Researcher: The binder covers a patch of beta strands and nearby loops on a sulfurtransferase TusA family protein from a Deltaproteobacteria bacterium. It is a nanobody, and numbering runs sequentially along each chain, with no antibody scheme.

The target is: MSNSSPSSLPPTSWSPGDESLDLTGETCPFTFVRTRIALEALPIGGVLRVIVDHEPAVRNIPRSAREWGQEVLAVTVLAEQRWAIDLVRLVR

The starting nanobody is: DVQLQESGGGLVQAGGSLRLSCAASGSLSSFKLVGWWRQAPGKEREFVARIKSDGSIKLADSVKGRFTISIDSAENTLALQMNRLKPEDTAVYYCFAARLSGYWGQGTQVTVSS

Modelled complex:
């Protein structure tokens, strides 16, 4: 929310802790559909953390996000069958 | 909290070159992604180039073959070498870095005259 730049610039920082999406219990393709909706709600430069427990989503979300023009910052194993996928919105 | 500051912008004739630099208050190696975006008047901010922590580089199709992105680890700066500049490259260029949060610089104006 805050910004340290002039008003004509987008916000200079974003907190991924406030922008997370829990998709545990979801399966493809709904994991990516919901990921896209959430990421589109962020301004360009915004970071979204997505939590999944569906293993195919760990490959499918990153692939689909890159095909869309966004980028994957990290994929982190949180626990057995639980991952965090950190995405950044780079384009509209 | 990270601060990014761009420099190297200015006025240049078409066909010319400029080198942009971005200094960071924290180590650039600590980010998962660093790069450059630009925004022309009346247009949305658009991707130019980025480097990921694994060293992979991506450039927008509109700048491939003309722009080069690099990191100077010794100076802790991100650079954008812009060659064969066109009037269409006129924009404010923003440095961007991300790890758990995304951070933008204040921007530097690049103006390419015909």
């Amino acid at each position: 929310m805050s910004n340290s730049s002039p008003s004509s610039l987008p916000p200079t920082s974003w907190s991924p802790g406030d922008e997370s999406l829990d998709l545990t219990g979801e399966t493809c393709p709904f994991t990516f559909v919901r990921t896209r909706i959430a990421l589109e709600a962020l301004p360009i430069g915004g970071v979204l953390r997505v939590i999944v427990d569906h293993e195919p989503a760990v490959r499918n979300i990153p692939r689909s996000a890159r095909e869309w023009g966004q980028e994957v910052l990290a994929v982190t194993v949180l626990a057995e069958q639980r991952w965090a996928i950190d995405l950044v919105r780079l384009v509209r | 909290d990270v601060q990014l500051q761009e420099s190297g912008g200015g006025l240049v004739q078409a066909g010319g070159s400029l080198r942009l630099s971005c200094a960071a208050s924290g180590s650039l190696s600590s980010f998962k992604l660093v790069g450059w975006w630009r925004q022309a008047p009346g247009k949305e901010r658009e991707f130019v180039a980025r480097i990921k922590s694994d060293g992979s580089i991506k450039l927008a199709d509109s700048v491939k073959g003309r722009f080069t992105i690099s990191i100077d680890s010794a100076e802790n700066t991100l650079a954008l070498q812009m060659n064969r500049l066109k009037p269409e490259d006129t924009a404010v260029y923003y440095c961007f870095a991300a790890r758990l949060s995304g951070y933008w610089g204040q921007g530097t104006q690049v103006t390419v005259s015909s």

Modeller: All structures and outcomes here are computed, with each effect judged by comparing predicted interfaces rather than by measurement.

Researcher: The first round swaps G to S at position 102, in the binder's CDR3. What happens?

Modeller: It is expected to help, and becomes the current lead. Glycine makes a backbone hydrogen bond with the target's W14. Serine keeps it and adds one to the backbone of the target's G45, so its small hydroxyl plausibly ties CDR3 to both a loop and a strand.

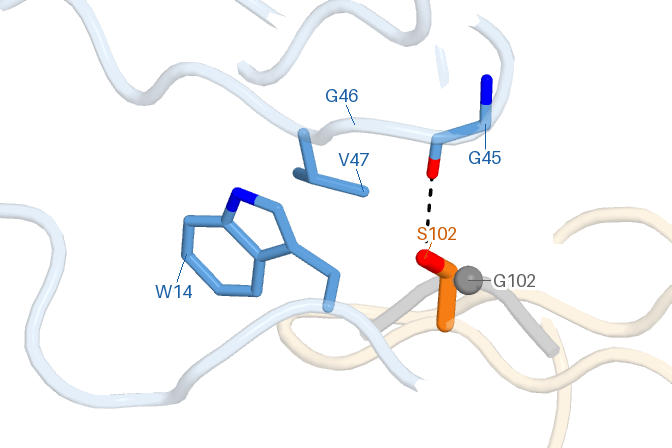
G to S at position 102 near target W14 and G45, with the old side chain gray, the new one orange and target residues blue. Only one of the repeated predictions is pictured each time, with dashes for its possible hydrogen bonds; a bond that most other predictions lack is treated as absent in the text.

Researcher: What about K to R at position 32 in CDR1, with A to S at 98 and S to N at 102 in CDR3?

Modeller: Together they are expected to hurt badly, leaving no reliable placement for the binder. In the lead, K32 rests against the target's L73, A98 grazes it, and S102 bonds to the target's backbone. Any of the swaps could be responsible.

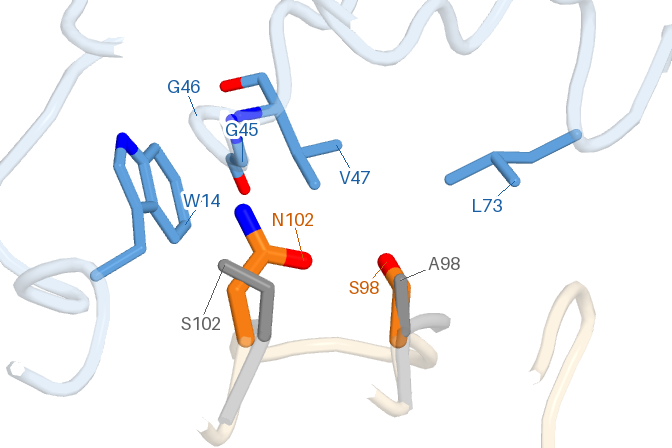
S to N at position 102 and A to S at 98, laid onto the earlier pose near target W14, G45 and L73.

Researcher: And K to Y at position 32, with R to S at 50 in CDR2?

Modeller: That pair is expected to hurt. Tyrosine extends the contact from the target's L73 to A74, but serine cannot replace the salt bridge from R50 to the target's E71. The binder's Y103 also leaves the target's S13. The lost charge pair may outweigh the added contact, though neither swap is isolated.

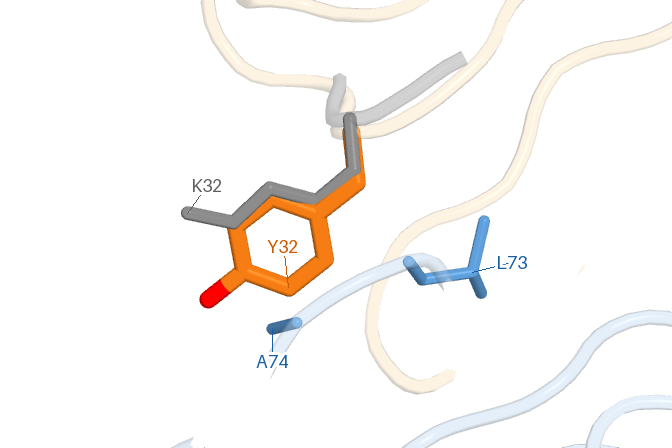
K to Y at position 32, beside target L73 and A74.

Researcher: How does F to L at position 96, in CDR3, fare?

Modeller: It should make little difference, so the lead stays. Phenylalanine lies against the target's G45 and V88, while the smaller leucine reaches only G45. The ring's contact with V88 appears dispensable.

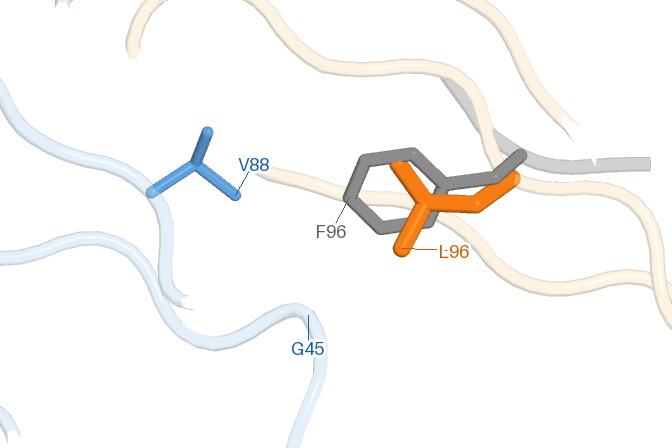
F to L at position 96, with target G45 and V88.

Researcher: What does Y to R at position 103, also in CDR3, do?

Modeller: Expect it to hurt severely, with no trustworthy complex emerging. Tyrosine sits against S13 in the target's N-terminal loop. A flexible, charged arginine may be a poor substitute for that flat ring, though this contact hardly explains so large a loss.

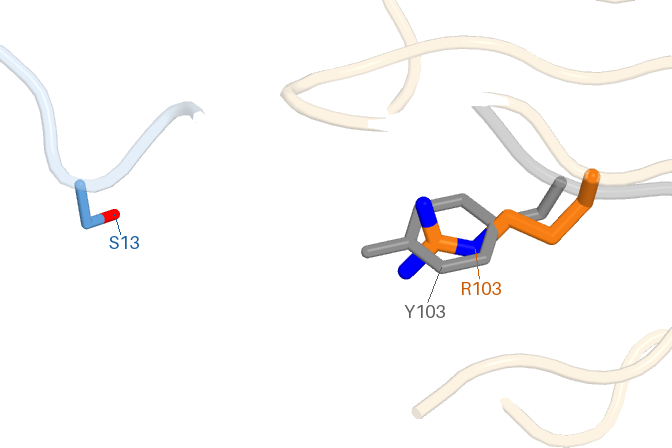
Y to R at position 103, next to target S13.

Researcher: Suppose the swap is S to Q at position 102.

Modeller: This is expected to hurt greatly, and the binder's position becomes uncertain. Glutamine can form hydrogen bonds too, but it is much longer than serine. It probably cannot fit where the backbone meets the target's W14 and the hydroxyl reaches G45.

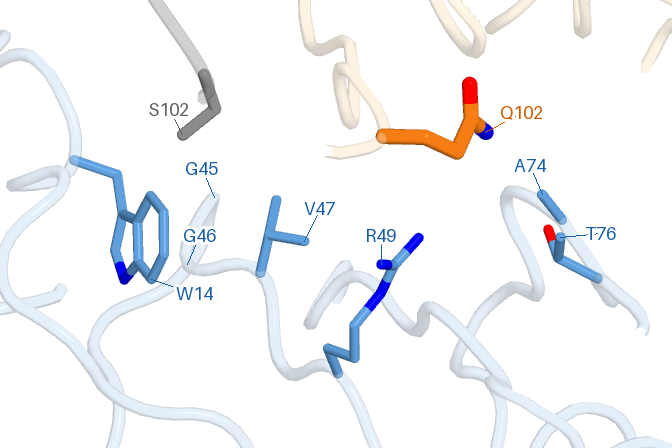
S to Q at position 102, laid onto the earlier pose near target W14, G45 and V47.

Researcher: What about K to L at position 52 and K to R at 58, both in CDR2?

Modeller: No real change is expected, and neither is kept. K52 forms a salt bridge with the target's E71 and a hydrogen bond to its V72 backbone, but sits near its positive R66. Leucine simply leans on E71, while R58 newly brushes the target's G69. Elsewhere, the binder's R50 loses its salt bridge and K32 approaches R66, so gains and losses may cancel.

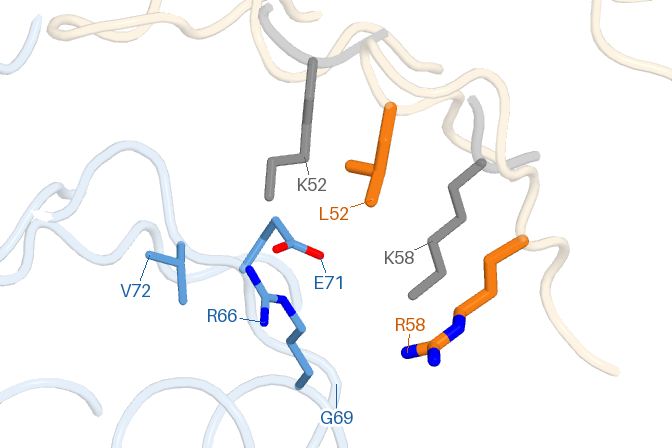
K to L at position 52 and K to R at 58, with target R66, G69, E71 and V72.

Researcher: And K to L at position 52 together with F to L at 96?

Modeller: This combination is expected to help, and both enter the current lead. L52 again trades lysine's polar bonds and likely repulsion for plain contact with the target's E71, while L96 only skims its G45. As before, R50 loses its bridge and K32 nears the target's R66, but now the binder's S101 gains a hydrogen bond to the target's S15. That may account for the gain, which cannot be assigned to either swap alone.

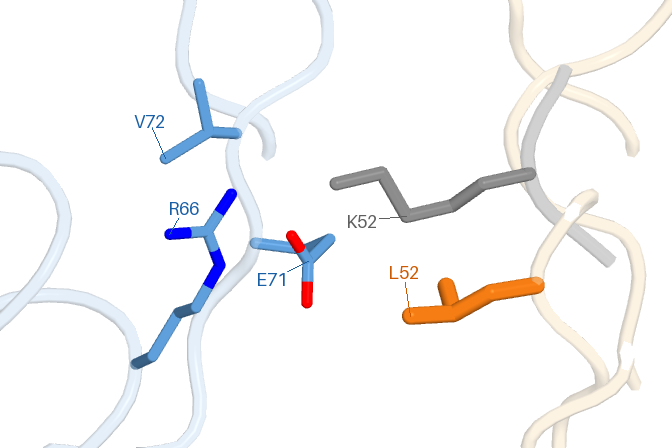
K to L at position 52, near target R66, E71 and V72.

Researcher: This round has K to Y at position 32, R to S at 50, and S to K at 101 in CDR3.

Modeller: It is expected to hurt a great deal. Y32 covers the target's L73 and A74, and position 50 has no lasting contact either way. K101 gives up the hydrogen bond to the target's S15 and only grazes S15, P16 and V47. The binder's Y103 and W104 also lose the target's S13 and I44, respectively. New contacts elsewhere apparently cannot offset this loosening.

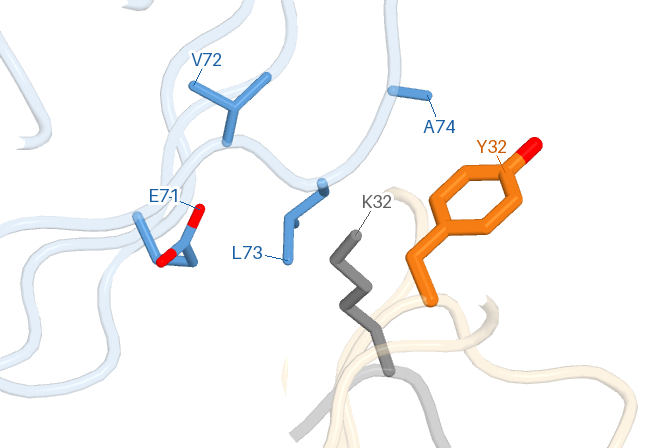
K to Y at position 32, with target E71, V72, L73 and A74.

Researcher: What if it is just K to Y at position 32 and S to K at 101?

Modeller: Those are also expected to hurt heavily, so the loss does not require changing R50. The binder shifts, with Y32 still on the target's L73 and K101 merely brushing its V47. Losing serine's short hydrogen bond to S15 is a plausible cause, but the tyrosine is present in both rounds too.

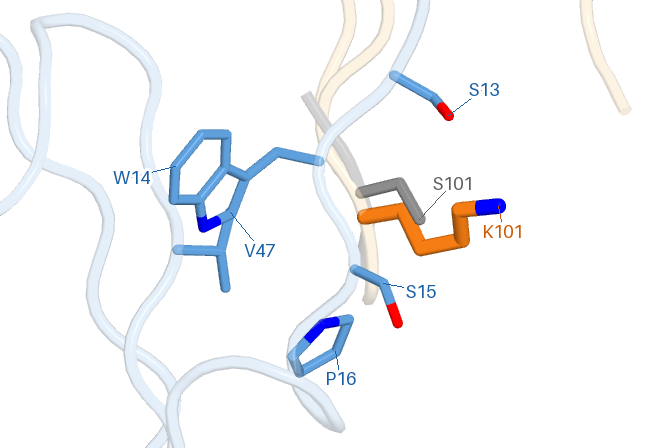
S to K at position 101, near target S15, P16 and V47.

Researcher: How about S to N at position 53 and K to R at 58 in CDR2, plus L to F at 100 in CDR3?

Modeller: The set is expected to help, and all three join the current lead. Position 53 stays off the target, 58 still brushes its G69, and 100 still lightly touches its P16, V47, L73 and A74. A larger ring could suit that nonpolar patch, but these unchanged contacts neither explain the gain nor single out a swap.

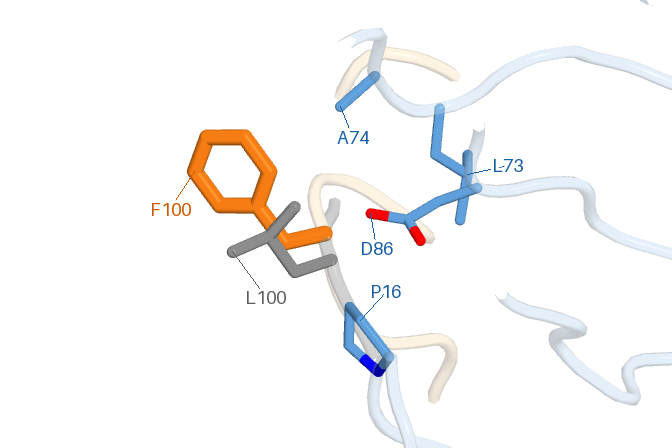
L to F at position 100, near target P16, L73 and A74.

Researcher: What happens with S back to G at position 102?

Modeller: On its own, that is expected to hurt sharply. The backbone bond with the target's W14 survives, but the bond to G45 goes. The binder also loses its K32 salt bridge to the target's E71, its S101 bond to S15 and its W104 contact with T12, while R58 gains a bond to the G69 backbone. Serine seems to steady the interface well beyond its own site.

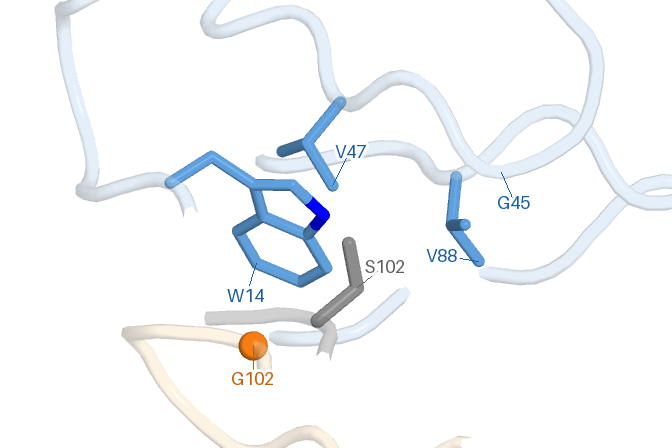
S to G at position 102, with target W14, G45, V47 and V88.

Researcher: Take R to L at position 99, F to Y at 100 and S to L at 102, all in CDR3.

Modeller: They are expected to hurt considerably, and no dependable binding arrangement is predicted. In the lead, R99 grazes the target's L73 and F100 its nonpolar patch. Leucine at 102 adds bulk and cannot make serine's bond to the target's G45, which makes it a suspect, though not the only one.

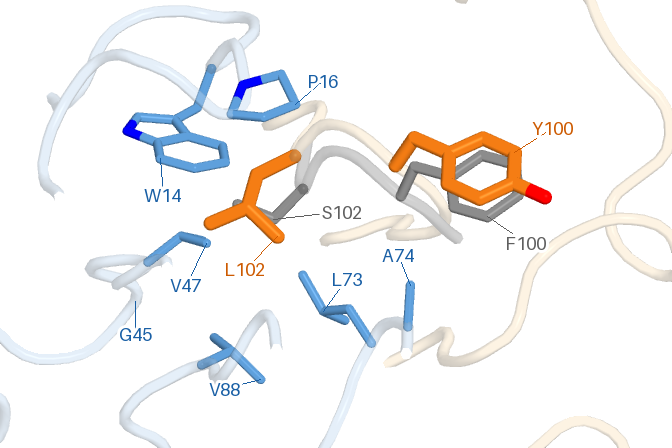
S to L at position 102 and F to Y at 100, near target W14, P16, G45 and L73.

Researcher: And L to Q at position 96, R to F at 99 and S to V at 102?

Modeller: Here the prediction is that they hurt badly, with the docking left unresolved. L96 and R99 have only light contact with the target's G45 and L73, respectively. Valine is fairly small but branched and lacks a hydroxyl, so it may suit position 102 poorly. The other swaps could contribute.

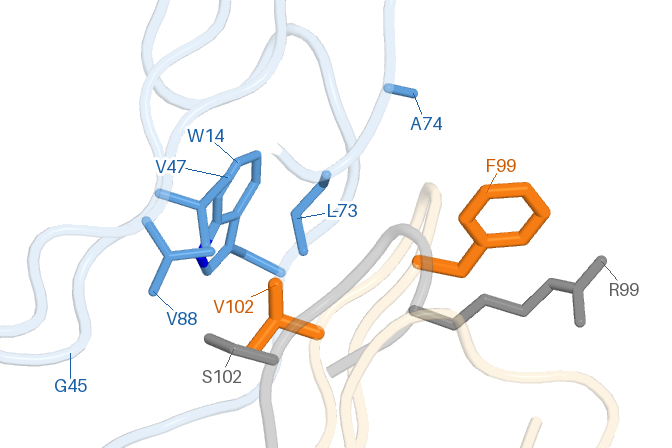
S to V at position 102 and R to F at 99, near target W14, G45 and L73.

Researcher: What about S to F at position 102 alone?

Modeller: It is expected to hurt drastically, and the binder finds no convincing seat. A large ring probably crowds the site between the target's W14 and G45, and it cannot supply serine's side-chain hydrogen bond.

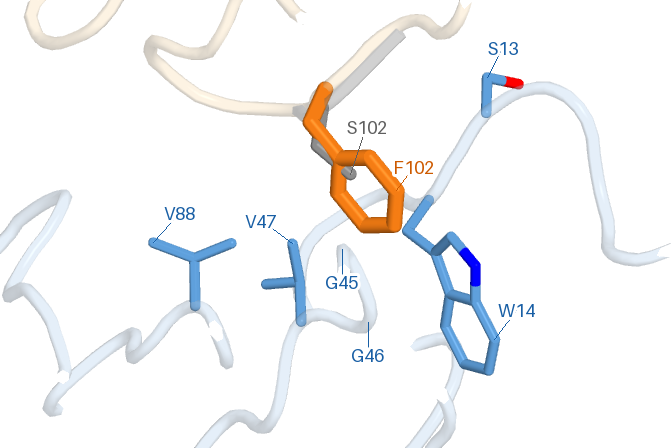
S to F at position 102, laid onto the earlier pose near target W14, G45 and V47.

Researcher: Consider K to R at position 32, R to K at 58 and S to G at 102.

Modeller: These are expected to hurt markedly, with no credible placement. The lead's K32 lies along the target's E71 and L73 and pairs with E71's charge, while R58 skims its G69. Both swaps there keep a positive charge. Glycine at 102 already causes a large loss by itself, so their effects remain unclear.

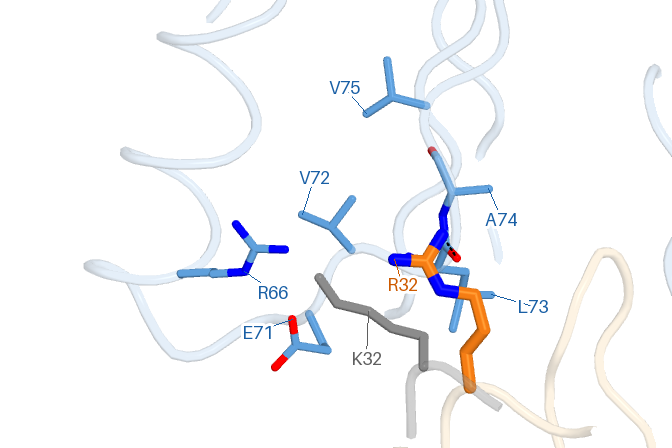
K to R at position 32, near target R66, E71 and L73.

Researcher: What of L to V at position 33 in CDR1, with A to K at 98 and F to Y at 100?

Modeller: This group is expected to hurt substantially, leaving the complex ill-defined. L33 touches the target's E71 and L90, and A98 sits against its L73. Valine shortens the reach, lysine puts length and charge against a greasy side chain, and tyrosine adds a hydroxyl by the nonpolar patch. Their shares cannot be separated.

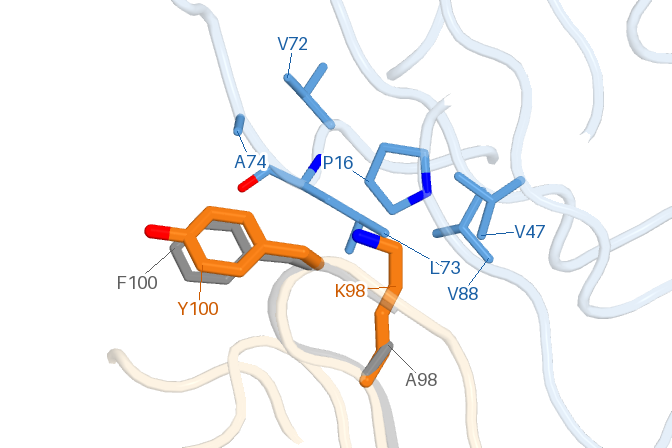
A to K at position 98 and F to Y at 100, laid onto the earlier pose near target P16, V47 and L73.

Researcher: Which design comes out best overall?

Modeller: The lead from round eleven, carrying L52, N53, R58, L96, F100 and S102. It is predicted to be far better than the start, with moderate confidence in its interface.

Its sequence is: DVQLQESGGGLVQAGGSLRLSCAASGSLSSFKLVGWWRQAPGKEREFVARILNDGSIRLADSVKGRFTISIDSAENTLALQMNRLKPEDTAVYYCLAARFSSYWGQGTQVTVSS

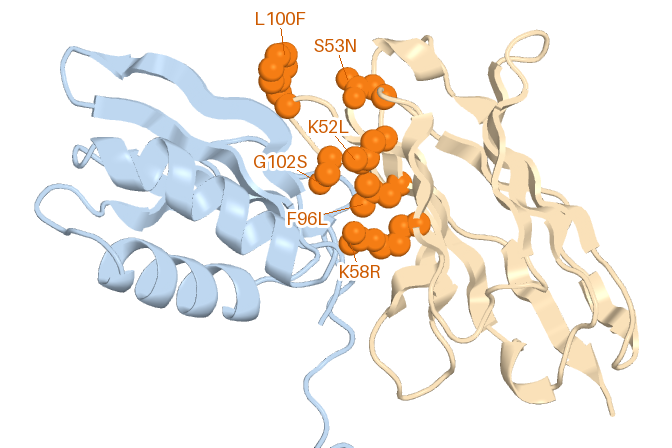
The whole final complex, with the target pale blue, the binder pale orange and side chains that differ from the start as orange spheres.

Researcher: So what does this target want from a binder?

Modeller: The predictions favor close backbone contact with its N-terminal loop. The clearest preference is the binder's S102, small and able to bond to the target's G45 while its backbone pairs with W14. Around it, the binder's S101 bonds to S15, Y103 rests on S13, and W104 bonds to T12 and covers I44 and G45.

On the strands, the best design sets a small A98 against the target's L73, and K32 and L52 against its E71, with the lysine supplying the salt bridge. The binder's L33, W37 and F47 give hydrophobic cover to the target's L90 and V91, and its E44 pairs with the target's R92. The framework contacts are untested, and L52 and F100 help only as parts of combinations.

The predictions argue against glycine or larger side chains at binder position 102, and against arginine at 103. Lysine at 98 or 101 and tyrosine or arginine at 32 also call for caution, although each appears only alongside other swaps.